The target is a glycosyltransferase 2-like domain-containing protein, possibly just one domain of it, and the binder is a nanobody.

Target sequence: MMRKEAVSLSDISFVIPTNRQKIYTINSIPKECEVIISHEKPLGKARNDGIYRATRRWIILCDDDIRFSENFLGLLRELADEHAIIGLEAYYPSPFVIGRLMMFTKSAWLRIGKFDERAHGDETEWCIRAVEKGYKIIRLSRDCVYHYPHKKVKPKTEFGNLLYLLRKHPKFPLYVLKLIITKMRDSSYNEEYEG

Starting nanobody: QVQLVESGGGSVQAGGSLRLSCAASGVTDGIYQMGWFRQAPGKQREFVAAILKRSGITYYADSVKGRFTITRDNAKNTMYLQMDSLKPEDTAVYYCNARDLVYFSGGDDYWGQGTQVTVSS

Co-folded model of the target and the binder:
């Protein structure tokens, strides 16, 4: 008998940090799911505010400009694990996930702690803390959701984000060094950052 | 140790079909997804298709949806990519992929060596 029952839609809170009035993502969220919108700033604070206000066991933290693909909830419900962080793989080789979509339990957020309340890099830093506390990372291809096209943004904060990670996690340099080496070897990843 | 070996690549005319195979060995319980990526000359490697190990749920890149089908034969530990209605833009080296959980001291993707697919006008 398989005891890993599918996650019910009524157990899910979607948390959408946004500075926009039109939130395209809502259009593809099932009605049974709770939806929490946060207009706080910076992005890390909006994430924490939305997760704090969420009432359901499972948190899906996501951007405001996506549409969920066919079988999307099936993918997440299949992979749901209270000891894992599920998310979309980065544009560059990385063991971590991007904040476009992440799934975890509210209890995981409580145990790992809040996102640092900054505009960039908070999700990567949070994932480092997660793995330090014994959580696993499950990466999905970005193709499991549709992301609406928008203007490319120059990644001028990427070096600052790497320095931030090194200062925050000097004892666990493996993930940070792997990320630095990857970005240095392929500068194209640094120029095509979206998100 | 996870090992992935692709086969079935080749040359076909536009509109044709090919079936790729990926024989897997050493697949552990941490592997939750198998899939296919491709890389055309001068381009970044891109996602093609994936299948979840436990349930068999599939998902596809938009560019191949409706034309490509990923399947798995658990008895043979083999994954397949049926490619129908092939176009010249499908020309690439195709890589089999197995995706492990990432944890503090381990976990990553595993890759085959690739198989060439060439689609002529």
């Amino acid at each position: 008998m398989m005891r890993k029952e599918a996650v019910s839609l009524s157990d899910i809170s979607f948390v959408i940090p946004t500075n926009r009035q039109k939130i395209y993502t809502i259009n593809s969220i099932p009605k049974e799911c709770e939806v929490i919108i946060s207009h706080e700033k910076p992005l890390g604070k909006a994430r924490n505010d939305g997760i704090y206000r969420a009432t359901r066991r499972w948190i899906i933290l996501c951007d405001d400009d996506i549409r969920f693909s066919e079988n999307f909830l099936g993918l997440l419900r299949e992979l749901a694990d209270e000891h894992a962080i599920i998310g979309l793989e980065a544009y560059y080789p990385s063991p971590f996930v991007i904040g476009r979509l992440m799934m975890f339990t509210k209890s995981a957020w409580l145990r790992i702690g809040k996102f640092d309340e900054r505009a960039h890099g908070d999700e990567t830093e949070w994932c480092i803390r997660a793995v330090e506390k014994g959580y696993k990372i499950i990466r999905l291809s970005r193709d499991c959701v549709y992301h609406y096209p928008h203007k490319k943004v120059k990644p001028k904060t990427e070096f600052g984000n790497l320095l931030y990670l090194l200062r925050k996690h000097p004892k666990f340099p493996l993930y940070v060094l792997k990320l630095i080496i990857t970005k240095m070897r392929d500068s194209s990843y640094n120029e095509e950052y979206e998100g | 140790q996870v090992q992935l070996v692709e086969s079935g690549g080749g040359s076909v005319q536009a509109g044709g079909s090919l079936r790729l195979s990926c024989a897997a060995s050493g697949v552990t319980d941490g592997i939750y997804q198998m899939g296919w990526f491709r890389q055309a000359p001068g381009k970044q490697r891109e996602f093609v298709a994936a299948i979840l190990k436990r349930s068999g749920i599939t998902y596809y890149a938009d560019s191949v949806k409706g034309r490509f089908t990923i399947t798995r034969d658990n008895a043979k530990n083999t994954m397949y990519l049926q490619m129908d209605s092939l176009k010249p833009e499908d020309t690439a080296v195709y890589y089999c992929n197995a995706r492990d959980l990432v944890y503090f001291s381990g976990g990553d993707d595993y890759w085959g060596q690739g198989t060439q697919v060439t689609v002529s006008s």

The site takes in a target helix bearing L75, E78 and L79, a strand running from K136 to S141, and neighboring residues such as E89, P95 and Y175. Residues are numbered sequentially along each chain, not by an antibody scheme. Every structure and outcome here is computed, and none has been tested experimentally. Each candidate is made from, and compared with, the working design, meaning the best so far.

Q: In the binder's CDR3, R99 forms a salt bridge with target E89 and rests against the like-charged R139. How does R99Y fare?

A: The calculation strongly disfavors it, and the starting nanobody remains the working design. The model cannot place the candidate with confidence. Tyrosine removes the repulsion from R139, but losing the charge that pairs with E89 probably costs more.

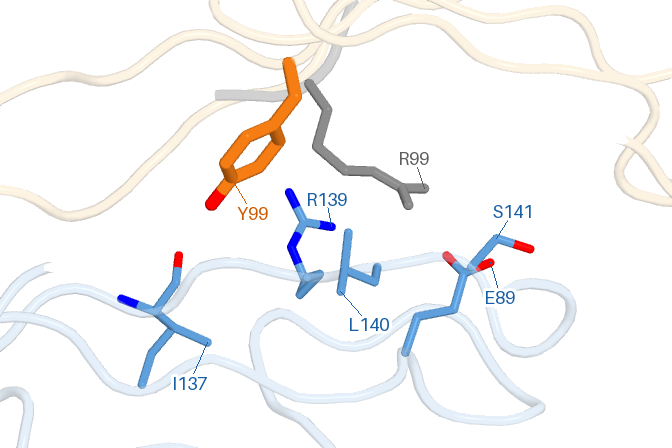
R99Y overlaid on the earlier pose near target E89 and R139, with the old side chain gray, the new one orange and target residues blue. These views use one predicted model apiece and draw its polar contacts as dashes; the discussion ignores those that don't recur across predictions.

Q: Binder Y59, in CDR2, lies against target L75, L140, S141 and C144 and hydrogen-bonds to the S141 backbone. Binder Y103, in CDR3, bonds through its backbone to target Y175. What comes of Y59E with Y103W?

A: The pair is heavily disfavored and is dropped. No reliable binding arrangement emerges. A carboxylate seems ill suited to the largely nonpolar patch around L75, though the two swaps cannot be judged separately.

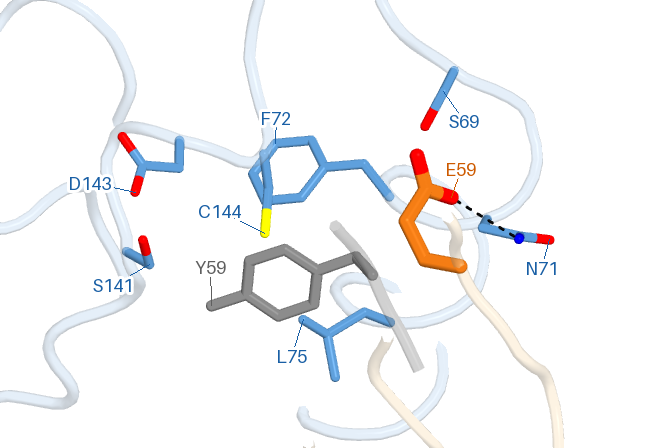
Y59E with target L75, S141, D143 and C144.

Q: Binder D100, in CDR3, hydrogen-bonds through its backbone to target R139. What does D100G do?

A: The calculation is indifferent, so the working design keeps D100. Glycine only grazes R139, and the pose shifts. Binder L52 and I57 leave target L75, while I57 reaches L79 and the backbone of binder F47 bonds to target D143. These gains and losses may roughly cancel.

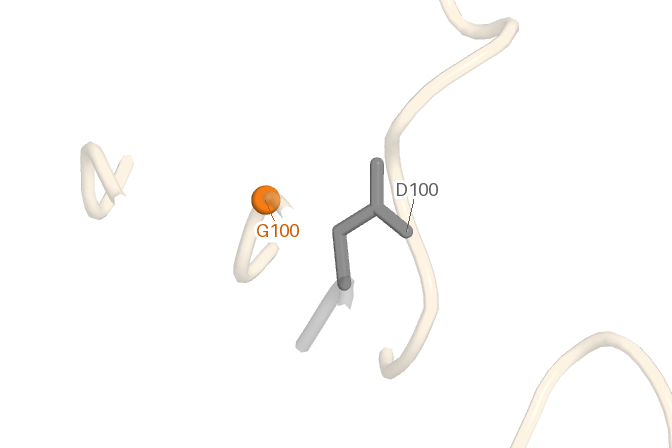
D100G, with no target residue near enough to be drawn.

Q: Binder Y103 meets the target through its backbone bond to Y175. How is Y103D received?

A: It is favored by the calculation and becomes the working design. The aspartate merely brushes target V131, Y135 and Y175, and binder L101 loses its contact with target I138. The contacts do not explain the gain, but the tyrosine ring appears dispensable.

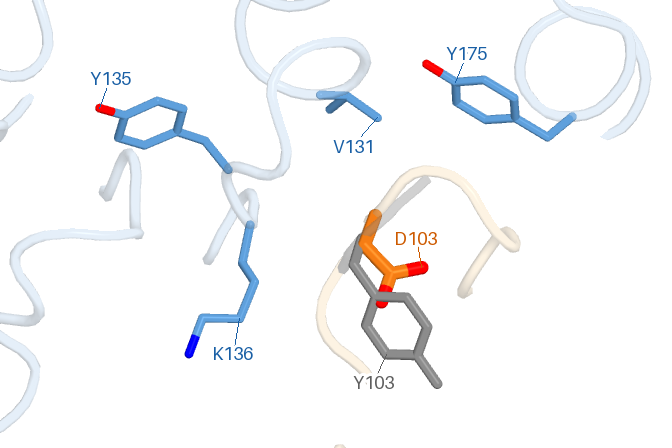
Y103D among target V131, Y135, K136 and Y175.

Q: In CDR1, binder Y32 rests on target I138 and R139 and hydrogen-bonds to the R139 backbone. Binder G106, in CDR3, has no lasting target contact. What happens with Y32R and G106S?

A: This candidate is disfavored by a wide margin and set aside. The nanobody docks differently, with R32 forming a salt bridge to target D143 and S106 touching K152. Losing tyrosine's hold on the strand may be responsible, although replacing a flexible glycine could also matter.

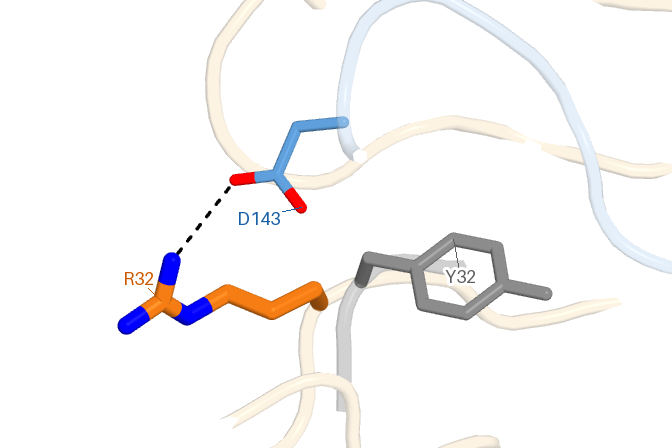
Y32R beside target D143, with the old binder superimposed on the new pose.

Q: Binder I57, in CDR2, sits against L75 and E78 on the target helix. How does I57Y compare?

A: The calculation disfavors it, and isoleucine stays. The tyrosine touches target G74, L75 and E78 and hydrogen-bonds to N71 and the L75 backbone. However, binder T58 loses its backbone bond to N71, binder Y59 leaves target L140, and binder Q44 leaves target S188. The rigid ring may make its contacts at its neighbors' expense.

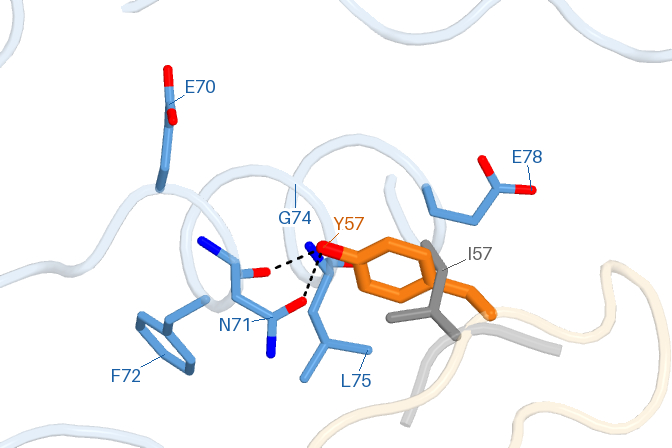
Y57 from the I57Y swap, with target N71, G74, L75 and E78.

Q: Binder D109, in CDR3, forms a salt bridge with target R139. What is the result of D109Q?

A: It is sharply disfavored and is not kept. The predicted placement becomes uncertain. Glutamine can hydrogen-bond but has no charge, which suggests that R139 needs a negative partner here, perhaps all the more with the binder's positive R99 nearby.

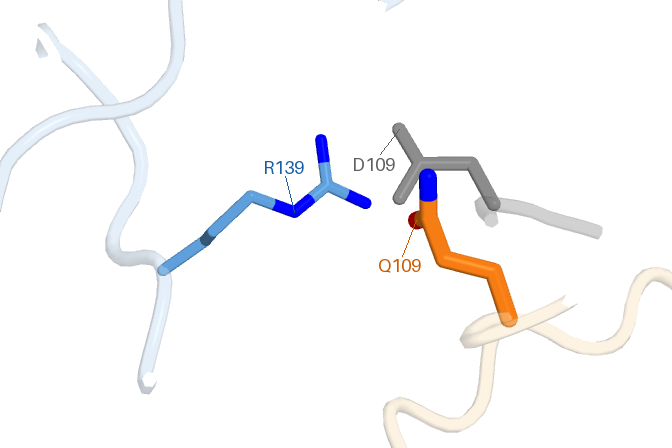
D109Q next to target R139.

Q: Binder V102, in CDR3, contacts target P95 and I137, and its backbone hydrogen-bonds to that of I137. Where does V102F lead?

A: To a candidate the calculation strongly disfavors, so valine stays. Phenylalanine keeps those contacts and adds target F96, and binder D103 gains a salt bridge with target K136. Yet binder D100 loses its backbone bond to R139, and Q44 comes off target S188. The larger side chain plausibly disturbs how the loop sits along the strand.

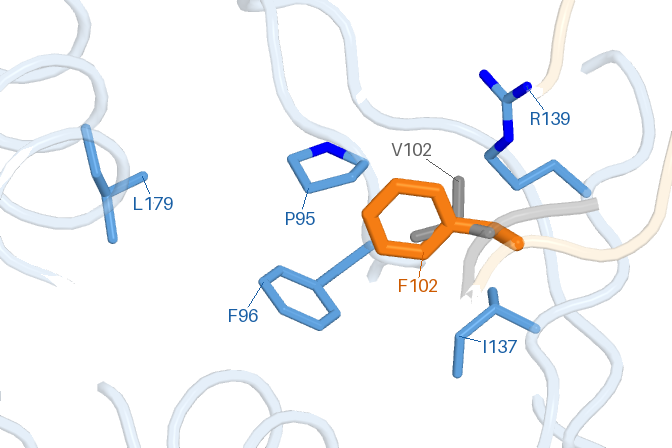
V102F with target P95, F96, I137 and R139.

Q: In the binder's CDR3, L101 leans on target K136, while D103 makes only glancing contact with V131, Y135 and Y175. How do L101V and D103M fare together?

A: The calculation favors them, and both enter the working design. V101 touches target I138 as well as K136, and M103 also settles against K136. Nonpolar side chains can cover the hydrocarbon stem of a lysine, which may explain the gain, but neither swap can be credited alone.

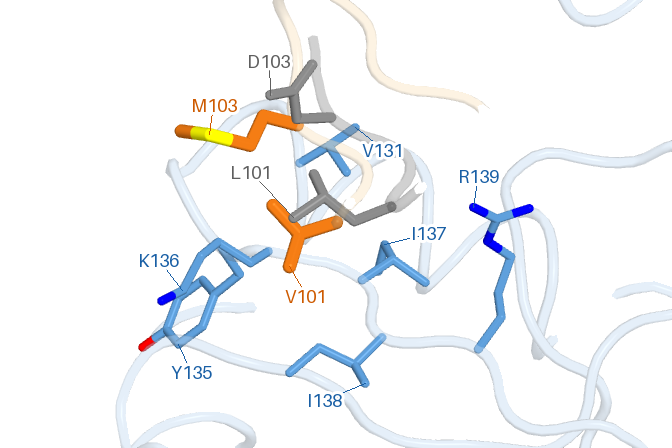
L101V and D103M near target V131, Y135, K136 and I138.

Q: Binder Y32 now touches target L79 and I138 and bonds to the R139 backbone. Binder L52, in CDR2, rests on target L75, E78 and L79. What follows from Y32A with L52F?

A: The combination is disfavored and is left behind. In a different pose, A32 has no stable contact and F52 lies on target D143 and Y146. Alanine may be too short to reach the strand, or phenylalanine too bulky for the helix face, or both.

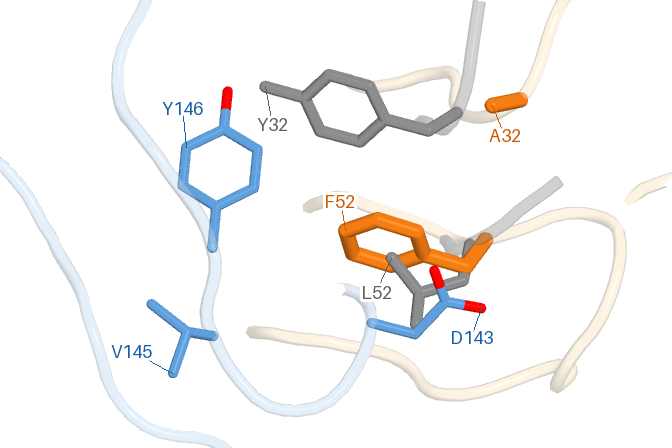
L52F and Y32A with target D143, V145 and Y146, the old binder overlaid on the new pose.

Q: Binder Y59 spans target L75, L140, S141 and C144, with a hydrogen bond to the S141 backbone. What does Y59M do?

A: The calculation disfavors the swap, so tyrosine remains. Methionine holds on to L75 alone. It is suitably nonpolar, but seems to lack the breadth and the hydroxyl needed to link the helix to the strand.

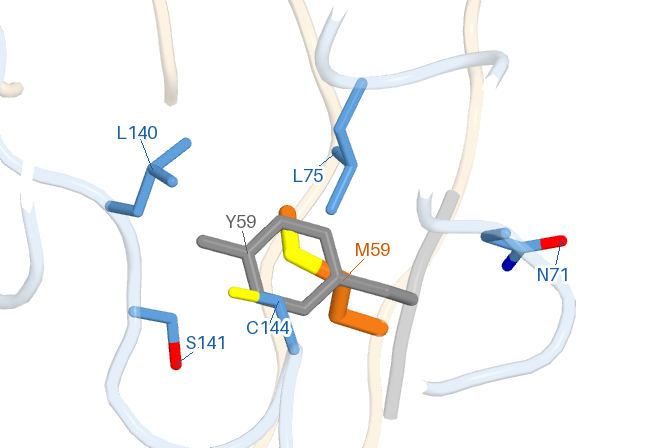
Y59M with target L75, L140, S141 and C144.

Q: Binder Y32 contacts target L79, I138 and the R139 backbone, and binder F104, in CDR3, lies on target V131 and E132. How is Y32H with F104M judged?

A: It is heavily disfavored, leaving the working design unchanged. The model settles on no trustworthy pose. Histidine has a shorter reach than tyrosine and methionine lacks phenylalanine's flat face, so either loss could contribute.

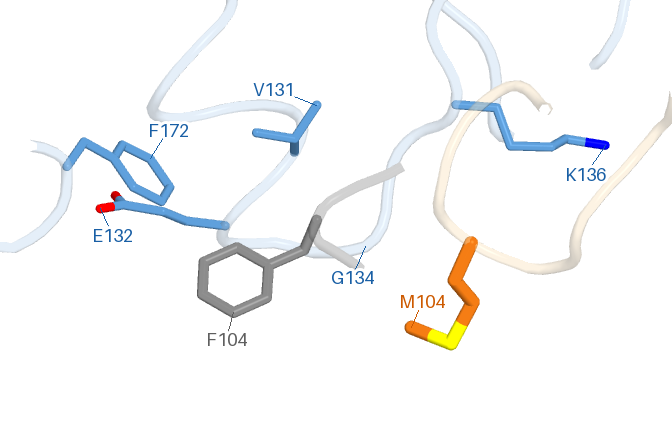
F104M overlaid on the earlier pose, near target V131, E132 and F172.

Q: Binder V101 touches target K136 and I138. What comes of V101F?

A: The swap is neither favored nor disfavored, and valine is retained. Phenylalanine contacts only K136. Binder F104 leaves target E132, while binder I57 gains target N71 and G74 and the backbone of binder R54 bonds to E78. Position 101 appears to tolerate nonpolar side chains of different sizes.

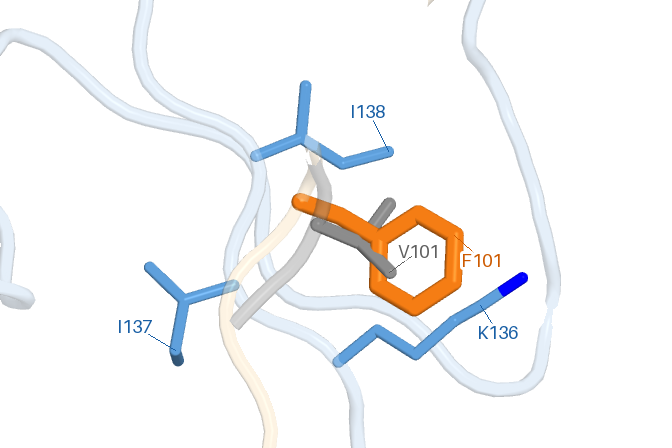
V101F beside target K136, I137 and I138.

Q: Binder Y32 sits on target L79 and I138 while bonding to the R139 backbone. How does Y32L fare?

A: The calculation disfavors it strongly, and it is discarded. The complex can no longer be modelled with confidence. Because this swap stands alone, it shows that position 32 matters in itself. Leucine is nonpolar, but probably cannot replace the ring and its hydrogen-bonding hydroxyl.

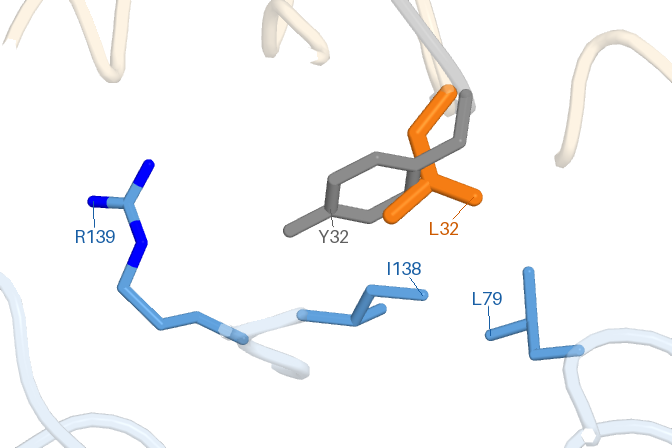
Y32L overlaid on the earlier pose, with target L79, I138 and R139.

Q: Binder Y32 and Y59 hydrogen-bond to the target backbone at R139 and S141, respectively, while resting on nonpolar residues such as I138 and L75. What happens with Y32F and Y59F?

A: The pair is disfavored by a large margin, and both tyrosines stay. The nanobody adopts another pose, with F32 just skimming target D143 and F59 on R67, F68, S69 and Y146. Only two hydroxyls have been removed, so at least one likely helps fix the binder's position.

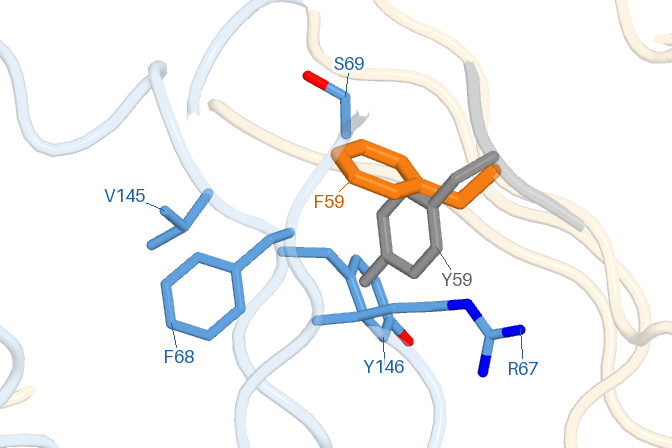
Y59F with target R67, F68, S69 and Y146, the old binder superimposed on the new pose.

Q: Binder Y59 covers target L75, L140, S141 and C144 and bonds to the S141 backbone. How does Y59W compare?

A: Tryptophan is disfavored by the calculation and is not adopted. It keeps L75 and C144 but loses L140, S141 and the hydrogen bond. As with methionine, the likely problem is a mismatch in shape and polar-group placement, which a larger ring does not solve.

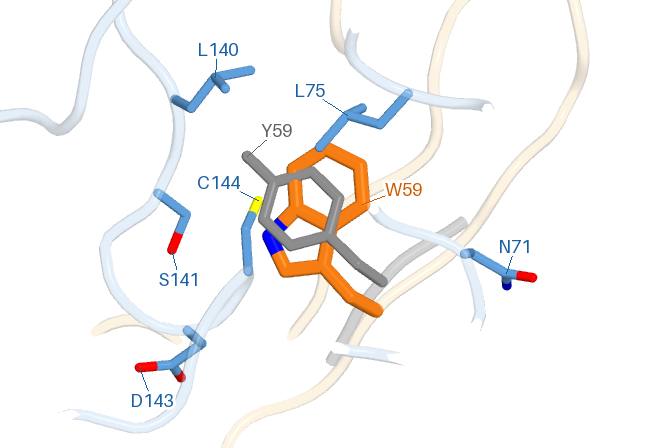
Y59W with target L75, L140, S141 and C144.

Q: In the working design, binder I57 rests on target L75. What does I57R do?

A: The calculation favors it, and it joins the working design. Arginine lies along target G74 and L75, hydrogen-bonds to N71 and forms a salt bridge with E78. Elsewhere, binder Q44 bonds to the target S188 backbone and V102 reaches F96, though binder D109 nears the like-charged E89. Unlike tyrosine, arginine offers a flexible stem and a positive tip, which likely suit a helix face that is part nonpolar and part acidic.

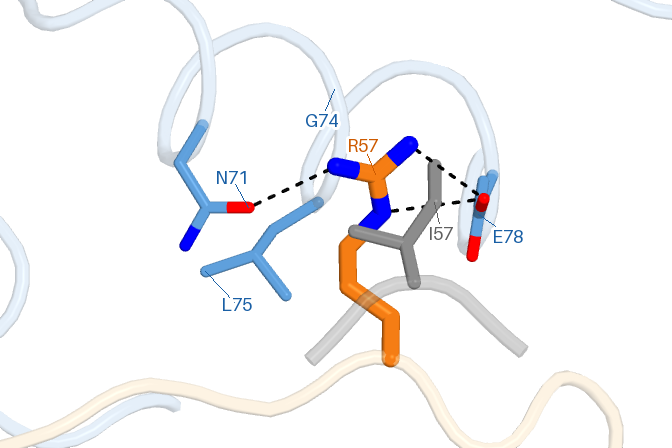
I57R with target N71, G74, L75 and E78.

Q: Binder R57 pairs with target E78, bonds to N71 and lies on G74 and L75. What is the result of R57D?

A: It is sharply disfavored, so arginine stays. Aspartate puts a negative charge near E78, and the pose shifts. Binder T58 and M103 lose their backbone bonds to target N71 and Y175, and binder D108 loses its salt bridge with target K183. Charge repulsion and a shorter reach are the probable causes.

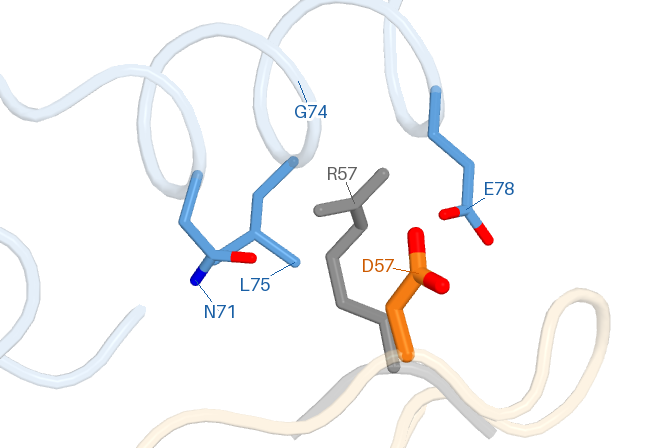
R57D with target N71, G74, L75 and E78.

The best design overall differs from the start by I57R, L101V and Y103M, the last reached by way of aspartate. The calculation strongly favors it over the starting nanobody and predicts its interface with confidence.

Final nanobody: QVQLVESGGGSVQAGGSLRLSCAASGVTDGIYQMGWFRQAPGKQREFVAAILKRSGRTYYADSVKGRFTITRDNAKNTMYLQMDSLKPEDTAVYYCNARDVVMFSGGDDYWGQGTQVTVSS

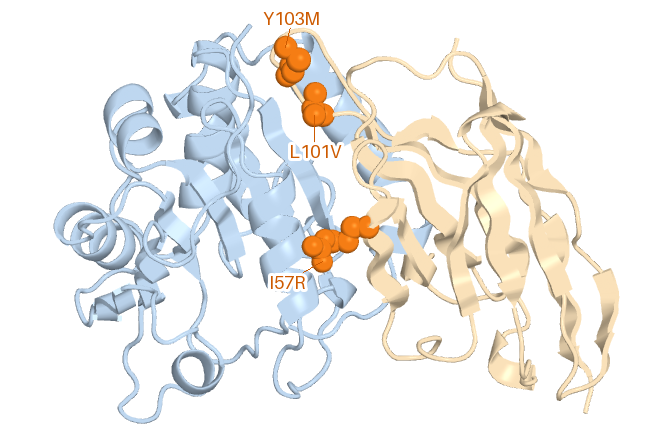
The final complex, with the target pale blue, the binder pale orange and the side chains that differ from the start as orange spheres.

Along the target's strand, the predictions favor tyrosine at binder positions 32 and 59, where a ring can cover nonpolar residues and a hydroxyl can reach the backbone, although the Y59 bond is not seen in the final model. They also favor a compact valine at 102, backbone-paired with target I137. On the helix, they prefer arginine at binder 57, matched to target E78, beside L52 on the target's leucines. Binder R99 and D109 supply opposite charges for target E89 and R139. Positions 100, 101 and 103 look more forgiving, with nonpolar residues at 101 and 103 sitting well against target K136.

The predictions argue against replacing either tyrosine, removing the charge at 99 or 109, putting a bulky ring at 57 or 102, or placing an acid opposite target E78. New contacts tend not to help when they come at the cost of the backbone hydrogen bonds that appear to hold the nanobody in place.